The target was bacteriohemerythrin from a Betaproteobacteria bacterium.

Target sequence: MDWIAWDDTLDTGHAGMDADHKELAELFNLLRDAVERGAGKAACAQVLDDIIRRAQTHFELEQRLMTQHRYPKAEQHAAEHAMLIGQALDYREGFDMDSATARSALMRFPEVWLAFHILFSDKELAAFLARTRDTPGEQ

Starting nanobody, numbered sequentially along the chain: EVQLVESGGGQVETGGSLRLSCQASGSIFPFRSEAWFRQRPGKEREFVATINLFGTYITYGSSVKGRFTISRDNAKSTVYLQMNSLKPEDTAVYYCYAMDFFEVSWGQGTQVTVSS

Co-folded model of the target and the binder:
Amino acid sequence: MDWIAWDDTLDTGHAGMDADHKELAELFNLLRDAVERGAGKAACAQVLDDIIRRAQTHFELEQRLMTQHRYPKAEQHAAEHAMLIGQALDYREGFDMDSATARSALMRFPEVWLAFHILFSDKELAAFLARTRDTPGEQ
Amino acid sequence: EVQLVESGGGQVETGGSLRLSCQASGSIFPFRSEAWFRQRPGKEREFVATINLFGTYITYGSSVKGRFTISRDNAKSTVYLQMNSLKPEDTAVYYCYAMDFFEVSWGQGTQVTVSS
Repeated sequence: MDWIAWDDTLDTGHAGMDADHKELAELFNLLRDAVERGAGKAACAQVLDDIIRRAQTHFELEQRLMTQHRYPKAEQHAAEHAMLIGQALDYREGFDMDSATARSALMRFPEVWLAFHILFSDKELAAFLARTRDTPGEQ
Repeated sequence: EVQLVESGGGQVETGGSLRLSCQASGSIFPFRSEAWFRQRPGKEREFVATINLFGTYITYGSSVKGRFTISRDNAKSTVYLQMNSLKPEDTAVYYCYAMDFFEVSWGQGTQVTVSS
């Protein structure tokens, strides 16, 4: 099964969030390419660490936006961020590349881990931000 | 699918302490994050605390930081919430919550009532 394209289907319509998602997609492609060319565990672990760090800075942007715009679901959305980071750190601690199944799981990790958050939670936030910009003061 | 059962709720006076437990059973997903949420009367659910499987990444809601402590015992598949210095504003139904890559599960909730 091929990687999901991280372009039009994942765009939220918010320029800052979409820029961050594109940077994450580039890192996801680097991880896939490293696994496919047979890079060692240490090299793949470094790309995975970069993915986790970039996701953290992306989540920090969203948390600032949620605070600035008084997003009603800010606590639930931020809790989802914390839980996603915790999952990634657990995966990073225990990952391996010893089998074809383990390598395939590593290549698909970013897709399974973040895509659904973007498809549902981030698009909802972006829609809220668009409404508050277009109709300020409306509750 | 994961089943979550909360226990340890009850009535306590202001300044008191309670310890909630959430026991998980059923399908075990190796990277399950667990959390506590609460719903105060007339309010939406709010985040209380979360802990990852290995206990190395923990966060708290701002209203409970410094008073509540989340922990887990993986041998018992149980997550705990130690609640100290309780206030009437902590009166709520407390829900255990688990998230893996593909699904979320909620417990049924346990009532905590803090009297003046």

All structures and outcomes were computed rather than measured, with each effect obtained by comparing predicted interfaces.

## Variant 1: S33->A

The binder mutation S33->A, in CDR1, was predicted to be harmless but no improvement. Serine had packed against target M83 and hydrogen-bonded to its backbone. Alanine gave up that bond, kept the packing and also touched target Q87, suggesting that the hydroxyl was dispensable. The starting design remained the baseline.

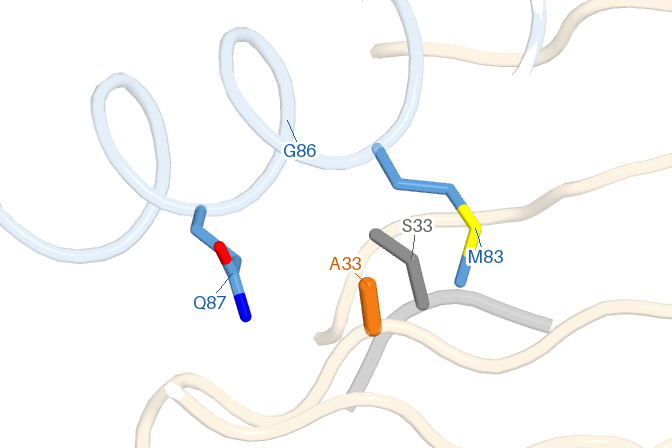
S33->A near target M83, G86 and Q87, with the old side chain in gray, the new one in orange and target residues in blue. Dashes in these pictures mark polar contacts in a single prediction; the text follows the consensus of the predictions, so the two can differ.

## Variant 2: I28->S + S33->V

I28->S + S33->V, both in CDR1, ranked better. Position 28 had no persistent target contact in either form. V33 traded the serine's hydrogen bond for packing on target M83 and Q87. Binder F31, F54 and F101 gained contacts with target G94, M97 and Y91, respectively, while binder A35 and M99 lost some of theirs. Valine may have filled the space beside the nonpolar methionine better, although its effect was not isolated. This variant became the baseline.

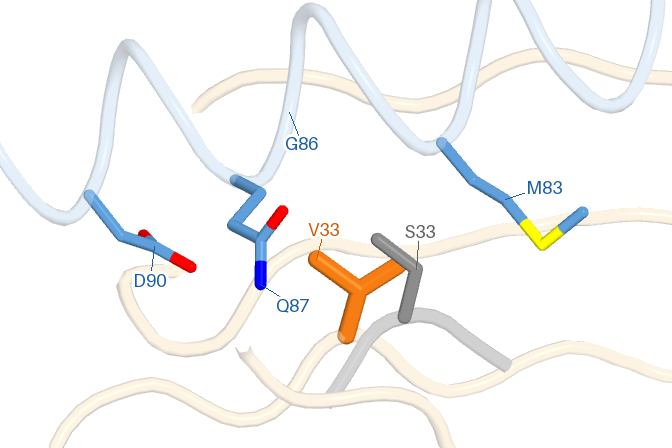
S33->V with target M83, G86, Q87 and D90.

## Variant 3: N52->H + D100->A

The calculation strongly disfavored N52->H + D100->A. In CDR2, N52 had packed on target G86 and D90 and hydrogen-bonded to D90. In CDR3, D100 had bonded to target Q87 through its backbone, which alanine could in principle also do. The variant could not be placed reliably on the target. A poor fit of the larger histidine was a plausible cause, but D100->A may have contributed.

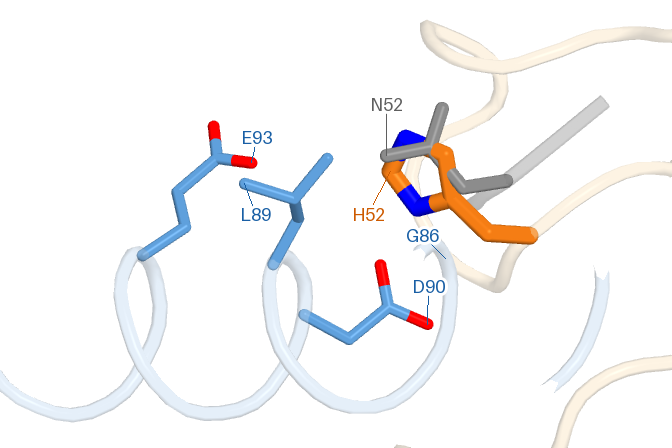
N52->H with target G86, L89, D90 and E93.

## Variant 4: F31->N + F102->W

F31->N + F102->W left the ranking essentially unchanged. In CDR1, F31 had lain against target D90, Y91 and G94, whereas the smaller, polar asparagine only grazed Y91. In CDR3, tryptophan at 102 kept the contact with target V112 and exchanged R108 for F116. Binder F101 also reached V112. A loss in one loop may have been offset in the other, and neither mutation was kept.

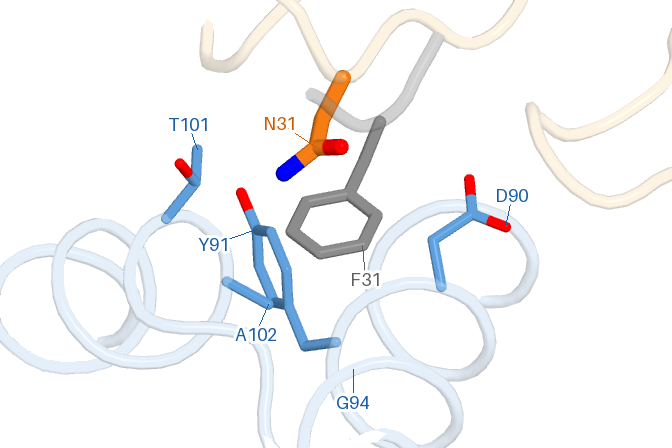
F31->N with target D90, Y91, G94, T101 and A102.

## Variant 5: Y57->R

With Y57->R in CDR2, the nanobody was much less likely to bind, by the model. Tyrosine had covered target A82, I85, G86 and L89, a largely nonpolar stretch of helix. Arginine yielded no dependable complex, probably because this patch offered nothing to compensate for burying a charge.

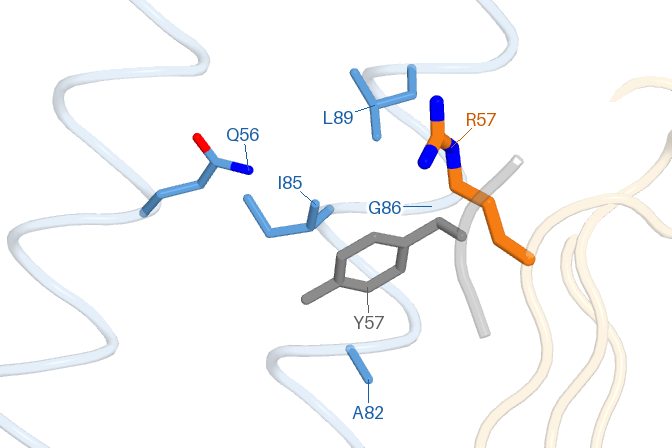
Y57->R with target Q56, A82, I85, G86 and L89.

## Variant 6: F31->L + Y57->M

F31->L + Y57->M was computed to be neutral. L31 retained target D90 and Y91 but lost G94, and M57 retained target A82, I85 and G86 but lost L89. Binder F101 gained target V112. Both positions apparently tolerated nonaromatic, hydrophobic side chains, consistent with charge having been the difficulty for R57. The baseline was unchanged.

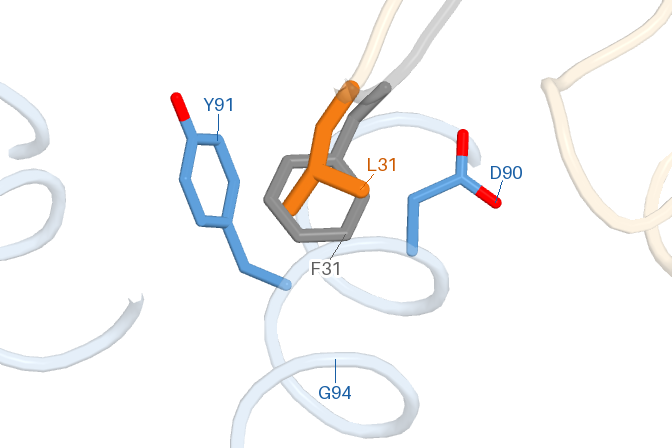
F31->L with target D90, Y91 and G94.

## Variant 7: V33->F + Y97->L

V33->F + Y97->L ranked far worse. Binder V33 and the CDR3 residue Y97 had both packed on target M83, with V33 also touching Q87. No reliable binding mode remained. Phenylalanine may have crowded a site that accommodated serine, alanine and valine, or leucine may have failed to replace the tyrosine ring against M83.

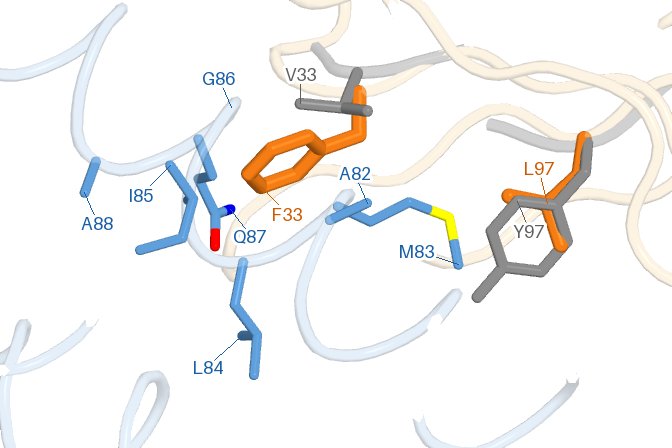
V33->F + Y97->L laid onto the baseline pose, with target residues A82 through A88.

## Variant 8: F54->L

The model was indifferent to F54->L in CDR2. Leucine preserved the backbone hydrogen bond to target D90 and the packing on D90 and E93. Contact with target M97 disappeared, as did those of binder F31 with target G94 and binder F101 with target Y91 and A105. An aromatic ring thus seemed unnecessary here, but F54 stayed in the baseline.

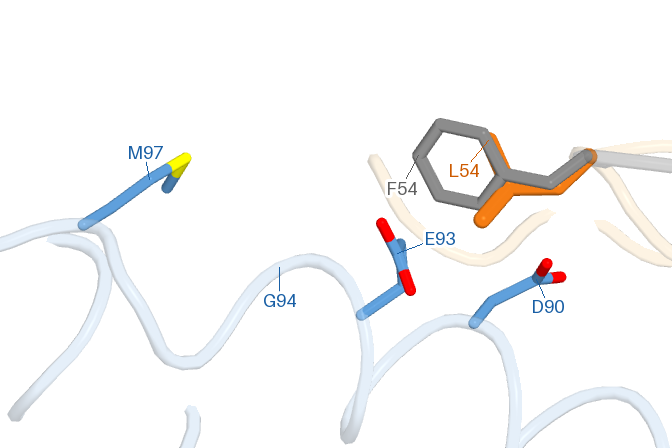
F54->L with target D90, E93, G94 and M97.

## Variant 9: Y57->L + F101->A

Y57->L + F101->A was computed to be favorable. L57 kept target A82, I85 and G86 but not L89. In CDR3, F101 had touched target Q87, Y91, A105 and F109, of which alanine retained only F109. Meanwhile, binder P30 gained target A105, F31 gained target F95, and F54 shifted from target M97 to G94. The smaller side chains may have let neighboring loops settle differently, though neither could be credited alone. Both were carried forward.

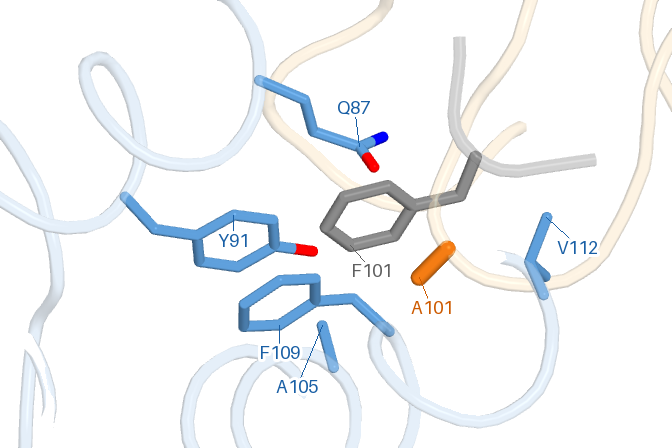
F101->A with target Q87, Y91, A105, F109 and V112.

## Variant 10: N52->L + F54->Y

N52->L + F54->Y was predicted to be very harmful. In the new baseline, binder N52 hydrogen-bonded to both target D90 and the backbone of G86, while F54 packed on target D90, E93 and G94. The variant's placement was uncertain. Leucine is close to asparagine in size but lacks its hydrogen-bonding amide, a likely explanation, although the added hydroxyl at 54 could not be excluded.

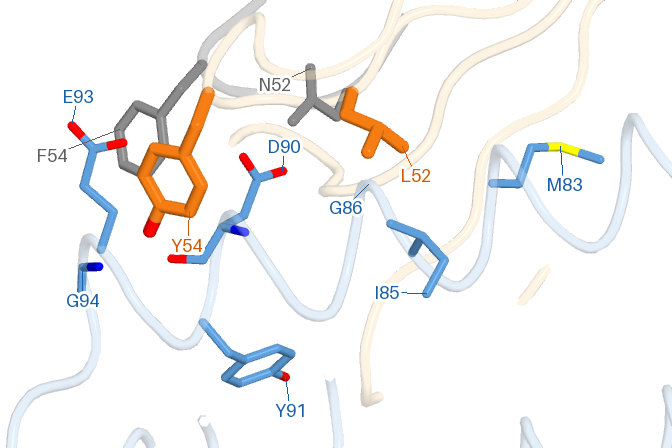
N52->L + F54->Y laid onto the baseline pose, with target residues including G86, D90, E93 and G94.

## Variant 11: N52->H + A101->I

N52->H + A101->I fell far below the baseline in the ranking. Binder N52 had bonded to target G86 and D90, and A101 had touched target F109, but the variant had no trustworthy pose. Position 101 had previously accommodated the larger phenylalanine, so suspicion fell mainly on histidine, whose ring may not have reproduced the geometry of asparagine's bonds.

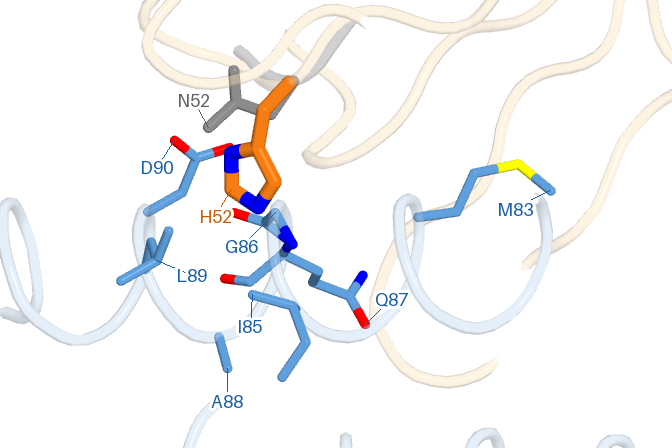
N52->H laid onto the baseline pose, with target residues including G86, Q87, L89 and D90.

## Variant 12: F54->D

F54->D was computed to be strongly unfavorable. Aspartate put a negative charge beside target D90 and E93, replacing phenylalanine's packing and backbone hydrogen bond. Binder N52 lost its bond to target G86, and binder P30 and F31 moved from target A105 and F95 toward T101. Because uncharged leucine had been tolerated at 54, electrostatic repulsion was the likely cause.

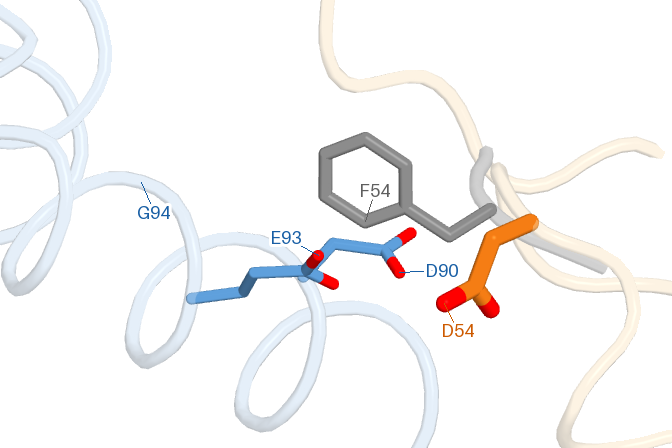
F54->D with target D90, E93 and G94.

## Variant 13: N52->F + F102->W

By the model, N52->F + F102->W made binding far less likely. Binder F102 had rested on target R108, and N52 had bonded to target G86 and D90. No convincing complex emerged. Since W102 had been tolerated in variant 4, albeit in another background, the bulky, nonpolar ring at 52 was the more probable cause.

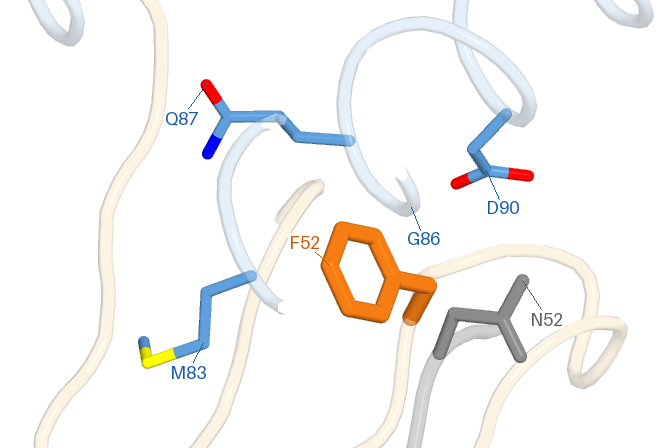
N52->F with target M83, G86, Q87 and D90.

## Variant 14: N52->K + M99->L

N52->K + M99->L was heavily disfavored by the calculation. The CDR3 residue M99 had packed on target M83, L84 and Q87, and the variant could not be positioned with confidence. Lysine might have paired with target D90, but was perhaps too long for the space N52 occupied against G86. Branched leucine may also have fitted less well than flexible methionine.

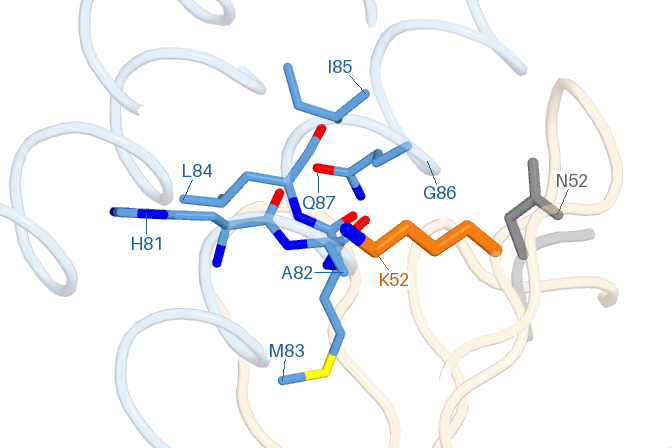
N52->K laid onto the baseline pose, with target residues H81 through Q87.

## Variant 15: L53->F

L53->F in CDR2 was predicted to be helpful. Leucine had engaged target D90 only through a backbone hydrogen bond, and phenylalanine kept that bond while also packing on D90. Binder P30 gained a backbone hydrogen bond to target Y91, and L57 exchanged target G86 for L89. The ring probably extended the contact surface without disturbing the polar network, and the mutation was kept.

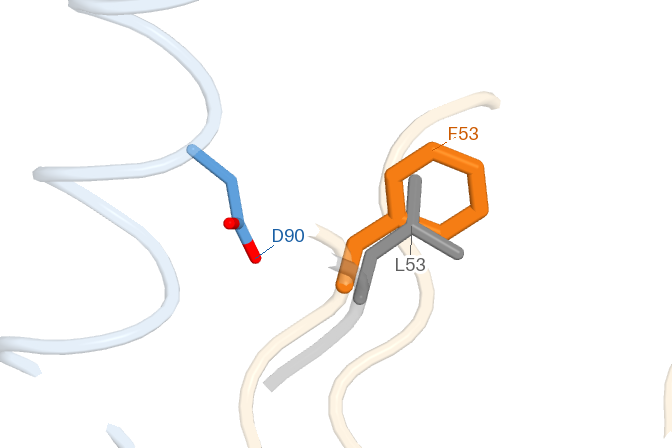
L53->F with target D90.

## Final design and target preferences

The best design carried I28->S + S33->V + L53->F + Y57->L + F101->A. It ranked far better than the start, with a confidently predicted interface.

Final sequence: EVQLVESGGGQVETGGSLRLSCQASGSSFPFRVEAWFRQRPGKEREFVATINFFGTLITYGSSVKGRFTISRDNAKSTVYLQMNSLKPEDTAVYYCYAMDAFEVSWGQGTQVTVSS

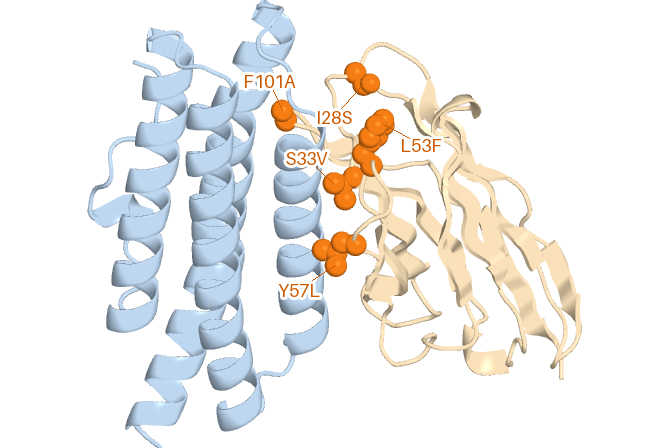
The final complex, with the target in pale blue, the binder in pale orange and side chains that differ from the start as orange spheres.

The predictions favored a binder lying along the target helix from A79 to G94, with hydrogen bonds centered on D90. These came from the side chain of binder N52 and the backbones of 53 and 54. Every variant that replaced N52 ranked far worse, although each carried a second mutation.

Around this center, the predictions favored hydrophobic side chains: phenylalanine at binder position 53, phenylalanine or leucine at 54, and an uncharged residue such as leucine at 57, facing target A82, I85 and L89. Target M83 was enclosed by binder V33, T50, Y97 and M99, and only small residues at 33 appeared in well-ranked designs. Binder positions 31 and 102 seemed more permissive, and alanine sufficed at 101 against target F109.

The clearest features to avoid were a negative charge at binder position 54, beside target D90 and E93, and arginine at 57. Replacing N52 was also disfavored, as, less certainly, was a bulky residue at 33.